Scientist: The target is a DUF4314 domain-containing protein: MIDFTLVAKLKEQYPTGTRVQLIEMSDPYPVPPLTLGTIRLVDDIGQIHVRWDNGRTLPLNVVEDHFKTIK

The starting binder is an antibody Fv, numbered sequentially along each chain: VH: EVQLVQSGAEVKKPGESLKISCKGSGYDLTKSWIGWVRQMPGKGLEWMGIIFLALSTTRYSPSFQGQVTISADKSISTAYLQWSSLKASDTAMYYCARLVLLGGHNTVFGYWGQGTLVTVSS VL: QSVLTQPPSVSGAPGQRVTISCTGSSSNIGAGNYVHWYQQLPGTAPKLLIYGNNNRPSGVPDRFSGSKSGTSASLAITGLQSEDEADYYCQSYLNSRLRFVFGGGTKLTVL

Predicted structure:
């Protein structure tokens, strides 16, 4: 029932320490576009928890948010 | 066999405090979101809020923001729902539930605790 | 007075088909938000019945089906059985992800 395969793929694609840049976030109080951050972990429902450089902690959703990994 | 186990029924008076619990039996809830749902007698389900145990990150329903406190102790895979001062209108069944991902992007309440009946009367 | 409106009750005889509506608005169901359904048997916790508008989890009989159109969703139950007597709730996002709302609930009585 639980989609373990998808969550496992996200954990593989977005390991702890990966640097990201936000393009667009769908939320009433979004992280500002272009903010940089570092991935902390991927949780059991596929949300990507980020330590944003501006101090925000709102997680990413790969379906609804647009972001890119950076070197 | 994995389940969510909630603390036992409570009988309280108005003005008293209360903290009820929801614990993962047989698995680690640290990377899970746990939600709390109220069901008043004879009424429907009301989502109260959720918590991500690892970071204690919470999101509350507007109707419950400031009315209750949702917290967690990740070291024992336990989430809590707490009132500082109970009212008779807090009389209800309270369920915890674990969020799961289905079909690639459906986030649903996949596993539920047995419920904790809270009765508040003078 | 939920954001998602369900009829308070529906009834049917064994073998019949019943439907349970879940009416939202352009800001939730009409915005493309998925609808999920939960069954609550008397004296028990809710259980997931349908997810993502029309998908059945493993173990849910195929006589349960869901659909969505416009600002509304529907749960259909065919071949009604006495064990289907329960409360049924639709659920979606309230106004953003990881914020939820349940419909008011529908009591199904099997005659």
């Amino acid at each position: 029932m639980i989609d373990f395969t998808l969550v496992a793929k996200l954990k593989e694609q977005y390991p702890t320490g990966t640097r990201v840049q936000l393009i667009e976030m769908s939320d009433p109080y979004p992280v500002p576009p272009l903010t940089l951050g570092t991935i902390r972990l991927v949780d059991d429902i596929g949300q990507i928890h980020v330590r944003w450089d501006n101090g925000r902690t709102l997680p990413l959703n790969v379906v609804e948010d647009h972001f890119k990994t950076i070197k | 066999e994995v389940q969510l186990v909630q603390s036992g029924a409570e009988v309280k008076k108005p003005g008293e405090s209360l903290k009820i619990s929801c614990k993962g039996s047989g698995y680690d809830l640290t990377k899970s979101w746990i939600g709390w749902v109220r069901q008043m007698p004879g009424k429907g389900l009301e989502w109260m809020g959720i918590i991500f145990l690892a970071l204690s990150t919470t999101r509350y329903s507007p109707s419950f923001q400031g009315q209750v406190t949702i917290s967690a102790d990740k070291s024992i895979s336990t989430a809590y729902l707490q009132w500082s001062s109970l009212k008779a209108s807090d009389t209800a069944m309270y369920y915890c539930a674990r969020l799961v991902l289905l079909g690639g992007h459906n986030t649903v309440f996949g596993y539920w605790g047995q419920g904790t009946l809270v009765t508040v009367s003078s | 007075q939920s954001v998602l409106t369900q009829p308070p009750s529906v009834s049917g005889a064994p073998g019949q088909r019943v439907t349970i509506s879940c009416t939202g608005s352009s800001s939730n169901i009409g915005a493309g938000n998925y609808v999920h359904w939960y069954q609550q048997l008397p004296g028990t916790a809710p259980k997931l019945l349908i997810y993502g508008n029309n998908n059945r989890p493993s173990g849910v009989p195929d006589r349960f089906s869901g659909s969505k159109s416009g600002t509304s969703a529907s749960l259909a139950i065919t071949g009604l059985q006495s064990e289907d007597e329960a409360d049924y709730y639709c659920q979606s996002y309230l106004n953003s992800r990881l914020r939820f709302v349940f419909g008011g609930g529908t009591k199904l009585t099997v005659l």

Where do they meet?

Colleague: The heavy-chain loops cover the target's N-terminal region and a patch around Asp43, Asp44, Ile45 and His49, while light-chain CDR-L3 reaches toward target Asp65. All structures and effects here come from comparing computed models, not from measurements.

Scientist: The first design is heavy-chain F52R, in CDR-H2, where Phe52 rests against target Leu41, Asp43 and His49. Is predicted binding up, down or flat?

Colleague: Far down. No reliable pose emerges, so I can only infer that a long, charged side chain suits this partly nonpolar patch poorly.

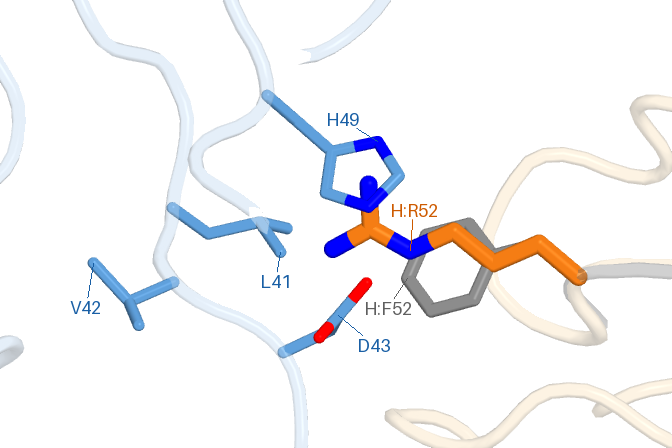
Heavy-chain F52R, with the old side chain gray, the new one orange, and target Leu41, Asp43 and His49 blue. Each close-up shows one of several predicted models, with close polar atoms joined by dashes; the text follows the consensus of the predictions, so the two can differ.

Scientist: Heavy-chain Gly103 grazes target Asp3, and light-chain Ser96 has no stable contact. Does heavy-chain G103S + light-chain S96R cost any binding?

Colleague: No, the predicted gain is large, and this becomes the parent sequence. Heavy-chain Ser103 forms a backbone hydrogen bond with target Met1. Light-chain Arg96 makes salt bridges to target Asp27 and Asp65, touches Met25 and Leu58, and hydrogen-bonds to the Pro59 backbone. It apparently takes over those acids from heavy-chain Arg59 and light-chain Arg97. Arginine plausibly suits this acidic patch, but neither substitution is tested alone.

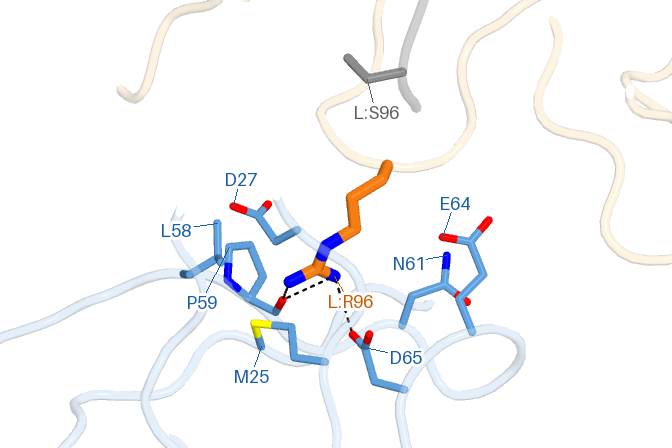
Light-chain S96R with target Met25, Asp27, Leu58, Pro59 and Asp65.

Scientist: Would you expect heavy-chain F52I, replacing the ring against target Leu41, Asp43 and His49, to loosen the hold?

Colleague: Yes, the predicted hold loosens sharply, with no dependable pose. Being hydrophobic seems insufficient; isoleucine's branch near the backbone may fit badly.

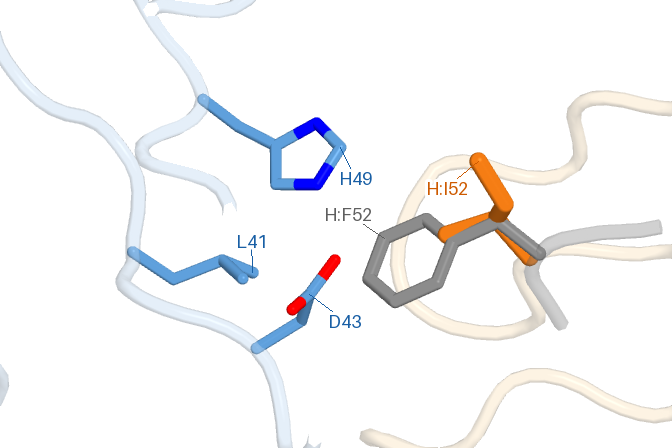
Heavy-chain F52I with target Leu41, Asp43 and His49.

Scientist: Heavy-chain Trp33 hydrogen-bonds to target Asp43 and lies against Ile45; light-chain Asn95 hydrogen-bonds to target Glu64. Should heavy-chain W33K + light-chain N95Y bind worse than the parent sequence?

Colleague: Yes, far worse in the prediction. The binder cannot be placed with confidence, and either substitution could be responsible.

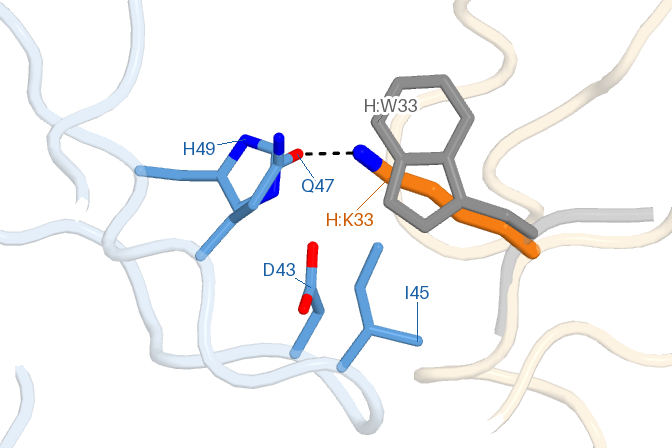
Heavy-chain W33K with target Asp43, Ile45, Gln47 and His49.

Scientist: Heavy-chain F52G + L99V removes the ring beside target Leu41, Asp43 and His49 and shortens a leucine touching target Ile45. Does it bind more tightly?

Colleague: No, computed binding is much weaker. Heavy-chain Val99 still reaches target Ile45, but heavy-chain Gly52 holds nothing steadily, and the backbone bond to target Met1 disappears. The missing ring is the likelier cause, though it isn't isolated.

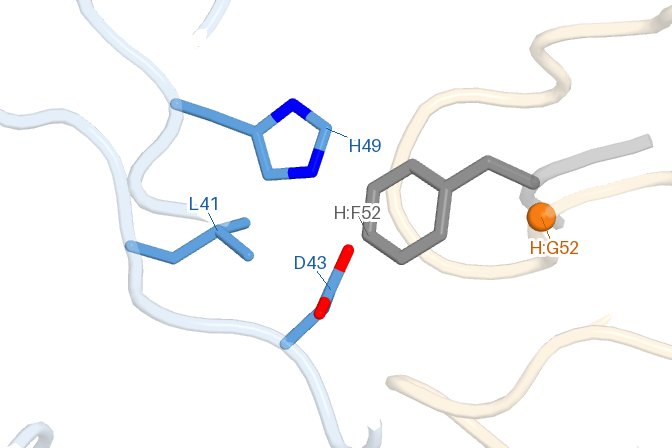
Heavy-chain F52G with target Leu41, Asp43 and His49.

Scientist: Heavy-chain W33K + L55S replaces the tryptophan on target Asp43 and Ile45, and a leucine on target Arg40, Leu41 and His49. Up, down or flat?

Colleague: Predicted binding is far down, without a trustworthy pose. Making both positions polar may sacrifice too much packing.

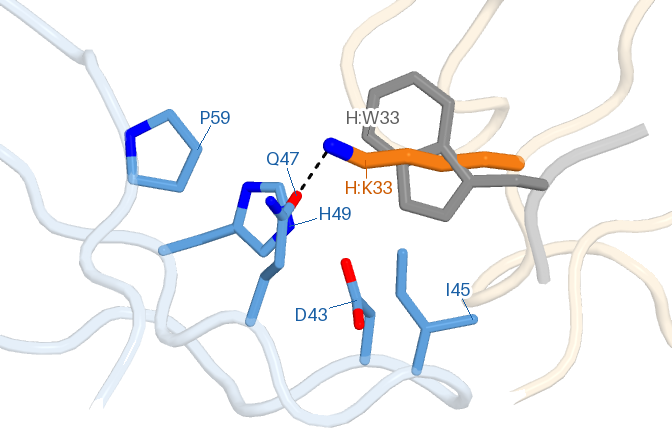
Heavy-chain W33K with target Asp43, Ile45, His49 and Pro59.

Scientist: Heavy-chain Lys31 touches target Leu41 and shares a backbone hydrogen bond with Asp44; heavy-chain His105 leans on target Val63. Does K31D + H105N cost us anything?

Colleague: No, it gains predicted binding and becomes the parent sequence. Heavy-chain Asp31 keeps the backbone bond and adds a salt bridge to target Lys11, although it sits near the like charge of target Asp44. Heavy-chain Asn105 stays on target Val63 and adds hydrogen bonds to Asn61 and Glu64. Either set of polar contacts might help.

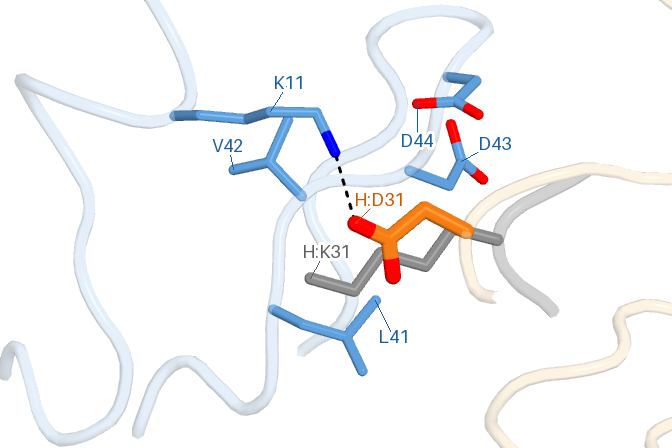
Heavy-chain K31D with target Lys11, Leu41 and Asp44.

Scientist: Heavy-chain Leu102 contacts target Met1 and Ile2. Light-chain Arg97 now pairs with target Asp27, touches Leu58 and lies near Arg56. Would you expect heavy-chain L102Q + light-chain R97Y to loosen the hold?

Colleague: Yes, the modelled hold loosens. Heavy-chain Gln102 hydrogen-bonds to the target's Met1 backbone but leaves Ile2. Light-chain Tyr97 trades the salt bridge for a hydrogen bond, and light-chain Arg96 loses a bridge to target Glu64. These losses may outweigh relieving the repulsion from target Arg56.

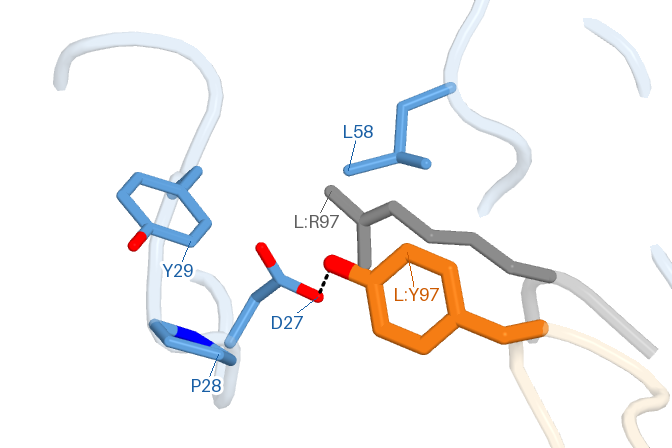
Light-chain R97Y with target Asp27, Pro28, Tyr29 and Leu58.

Scientist: Heavy-chain D31K restores lysine in place of the aspartate paired with target Lys11. As we decide what to keep, should it bind worse?

Colleague: No, it is predicted to bind about equally, and the parent sequence stays. Heavy-chain Lys31 returns to target Leu41 and keeps the Asp44 backbone bond. The salt bridge looks dispensable, suggesting that heavy-chain H105N supplies most of the earlier gain.

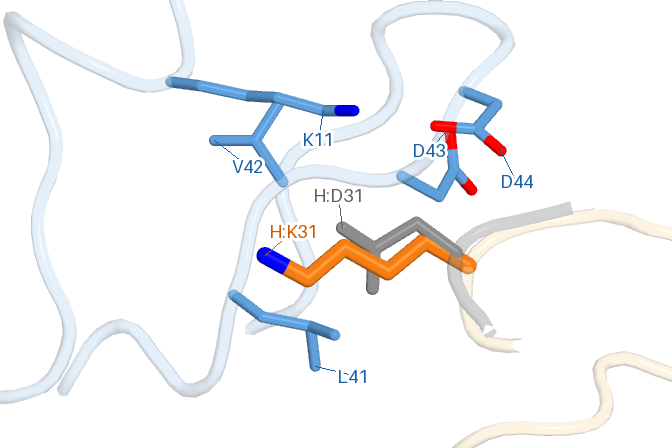
Heavy-chain D31K with target Lys11, Leu41 and Asp44.

Scientist: Heavy-chain D31R + N105D changes that same aspartate and the asparagine bonded to target Asn61 and Glu64. Does this design bind more tightly?

Colleague: No, expected binding is far weaker, and the pose is uncertain. Since heavy-chain position 31 tolerates lysine, I suspect repulsion between heavy-chain Asp105 and target Glu64, though the arginine could contribute.

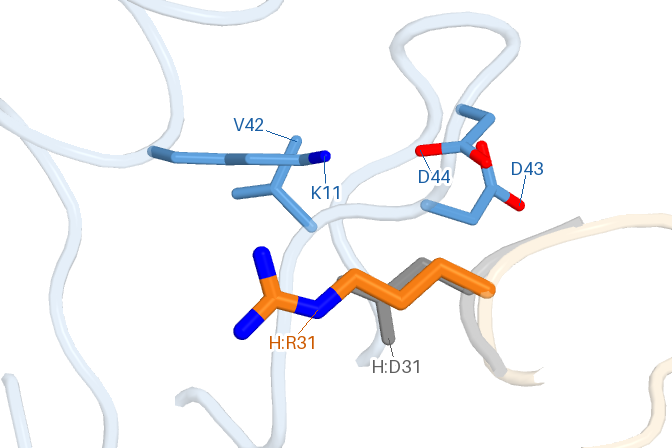
Heavy-chain D31R with target Lys11, Asp43 and Asp44.

Scientist: Heavy-chain D31H + V100K alters the partner of target Lys11 and a valine resting on target Ile2. Up, down or flat?

Colleague: Predicted binding is down. Heavy-chain His31 hydrogen-bonds to target Lys11, but heavy-chain Lys100 only brushes target Ile45. Heavy-chain Leu101 and Leu102 also lose contacts with target Ile2, Asp3 and Val7, so the lysine may unsettle this hydrophobic stretch of CDR-H3.

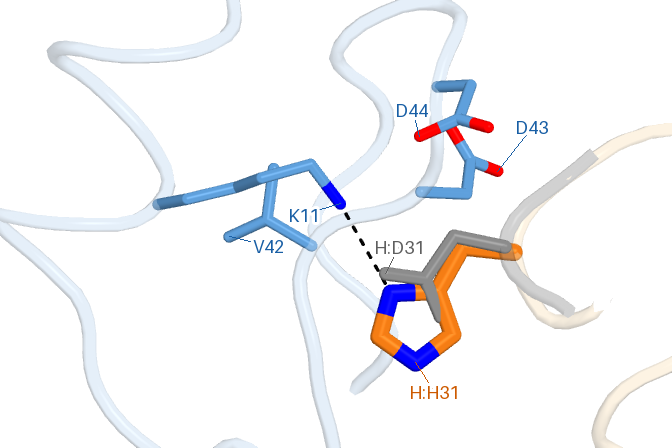
Heavy-chain D31H with target Lys11, Asp43 and Asp44.

Scientist: Heavy-chain Trp33 and Leu99 both meet target Ile45, and the tryptophan bonds to target Asp43. Does W33K + L99F cost binding?

Colleague: Yes, the computed loss is large. Heavy-chain Lys33 forms a salt bridge with target Asp43, hydrogen-bonds to Gln47 and still touches Ile45, which heavy-chain Phe99 hardly reaches. New polar contacts apparently cannot make up for the altered packing.

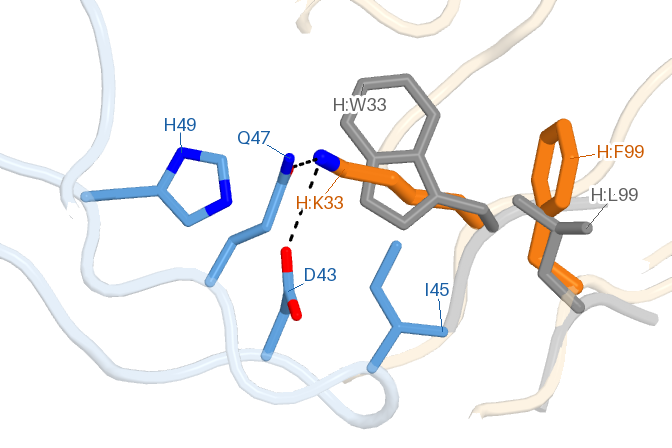
Heavy-chain W33K + L99F with target Asp43, Ile45 and Gln47.

Scientist: Would you expect heavy-chain W33D alone, replacing that partner of target Asp43 and Ile45, to loosen the hold?

Colleague: Yes, it is predicted to loosen greatly, leaving no convincing pose. Aspartate lacks the ring's broad surface and hydrogen-bond donor, and may repel target Asp43. The lysine designs also fare badly, so losing the ring is the likely common cause.

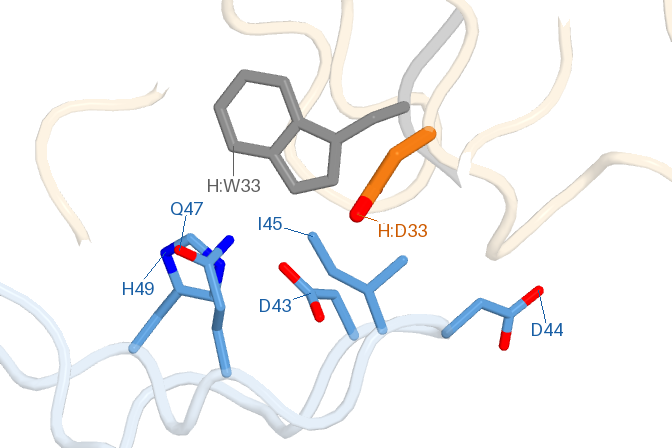
Heavy-chain W33D with target Asp43, Asp44 and Ile45.

Scientist: Heavy-chain Phe52 covers target Leu41, Asp43 and His49, while heavy-chain Ala54 just skims that leucine. Should F52N + A54I bind worse than the parent sequence?

Colleague: Yes, predicted binding is worse. Heavy-chain Asn52 scarcely meets target Asp43, and heavy-chain Ile54 still only skims target Leu41. Contacts appear elsewhere, including heavy-chain Tyr27 on target Phe4, but seemingly do not replace the lost packing.

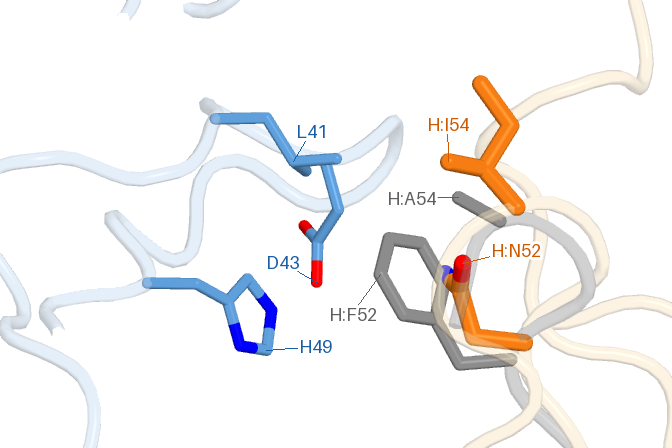
Heavy-chain F52N + A54I with target Leu41, Asp43 and His49.

Scientist: Heavy-chain F52L replaces that same ring on target Leu41, Asp43 and His49. Does it bind more tightly?

Colleague: Yes, modelled binding is tighter, and it becomes the parent sequence. Heavy-chain Leu52 touches only target His49, which heavy-chain Leu55 now regains, while heavy-chain Leu102 leaves target Met1. The contacts don't readily explain the gain. Leucine, like phenylalanine, is nonpolar and branches farther out than isoleucine, so shape may matter.

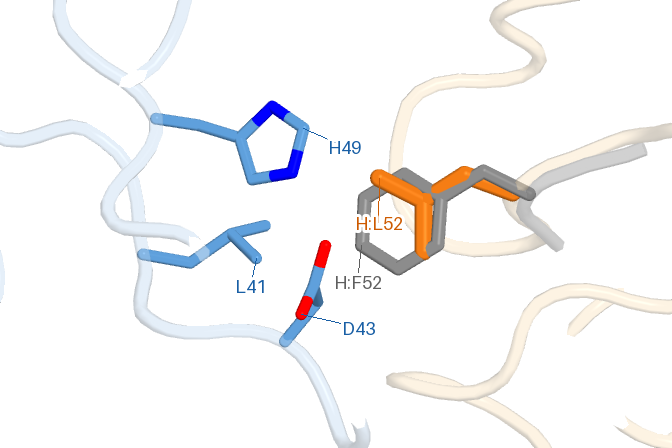
Heavy-chain F52L with target Leu41, Asp43 and His49.

Scientist: Heavy-chain V108A + light-chain L94D changes two residues with no lasting target contact. Up, down or flat?

Colleague: Predicted binding is far down. Neither new residue engages the target, yet light-chain Arg96 loses its contacts with target Ser26, Asp27 and Leu58. One or both original residues may support the loop's shape.

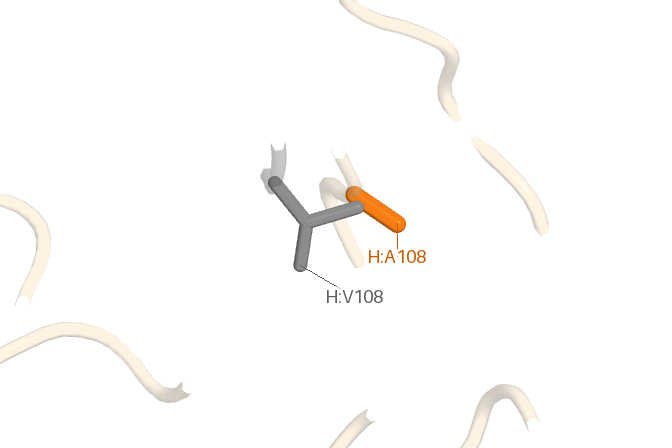
Heavy-chain V108A, with no target residue close enough to be drawn.

Scientist: Which design is best overall?

Colleague: The one carrying heavy-chain K31D + F52L + G103S + H105N and light-chain S96R. It has a confidently modelled interface and is predicted to bind far better than the start: VH: EVQLVQSGAEVKKPGESLKISCKGSGYDLTDSWIGWVRQMPGKGLEWMGIILLALSTTRYSPSFQGQVTISADKSISTAYLQWSSLKASDTAMYYCARLVLLSGNNTVFGYWGQGTLVTVSS VL: QSVLTQPPSVSGAPGQRVTISCTGSSSNIGAGNYVHWYQQLPGTAPKLLIYGNNNRPSGVPDRFSGSKSGTSASLAITGLQSEDEADYYCQSYLNRRLRFVFGGGTKLTVL

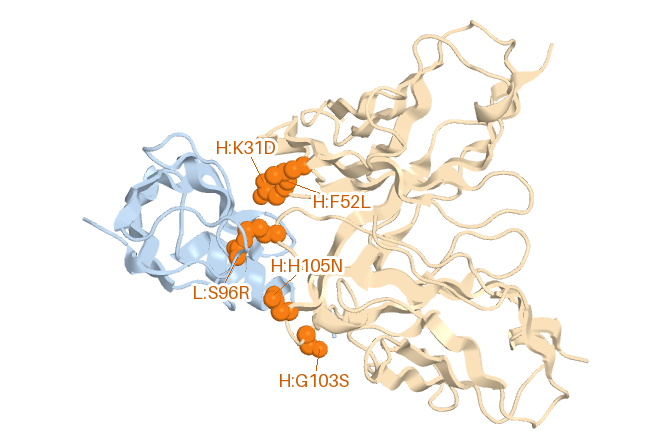
The final complex, with the target pale blue, the binder pale orange and side chains that differ from the start as orange spheres.

Scientist: What does this target want from a binder?

Colleague: The predictions favor hydrophobic packing around target Ile45, supplied by heavy-chain Trp33, Leu99 and Leu101 and light-chain Leu98, with the tryptophan also bonding to target Asp43. They favor leucines at heavy-chain 52 and 55 beside target His49, and nonpolar CDR-H3 residues along the target's N-terminal region.

At the acidic patch of target Asp27, Glu64 and Asp65, the preferred designs carry light-chain Arg96 and Arg97, although Arg96 is never separated from heavy-chain Ser103. Neutral asparagine appears to suit heavy-chain 105, though its hydrogen bonds are absent from the final model. Heavy-chain 31 accepts aspartate or lysine, both keeping the backbone bond to target Asp44.

The predictions argue against a charged replacement for heavy-chain Trp33, and against arginine or isoleucine at heavy-chain 52. With less certainty, because the substitutions come in pairs, they also disfavor glycine or asparagine at heavy-chain 52, lysine at 100, aspartate at 105, and disturbing heavy-chain Val108 or light-chain Leu94, which may hold the contact loops in place.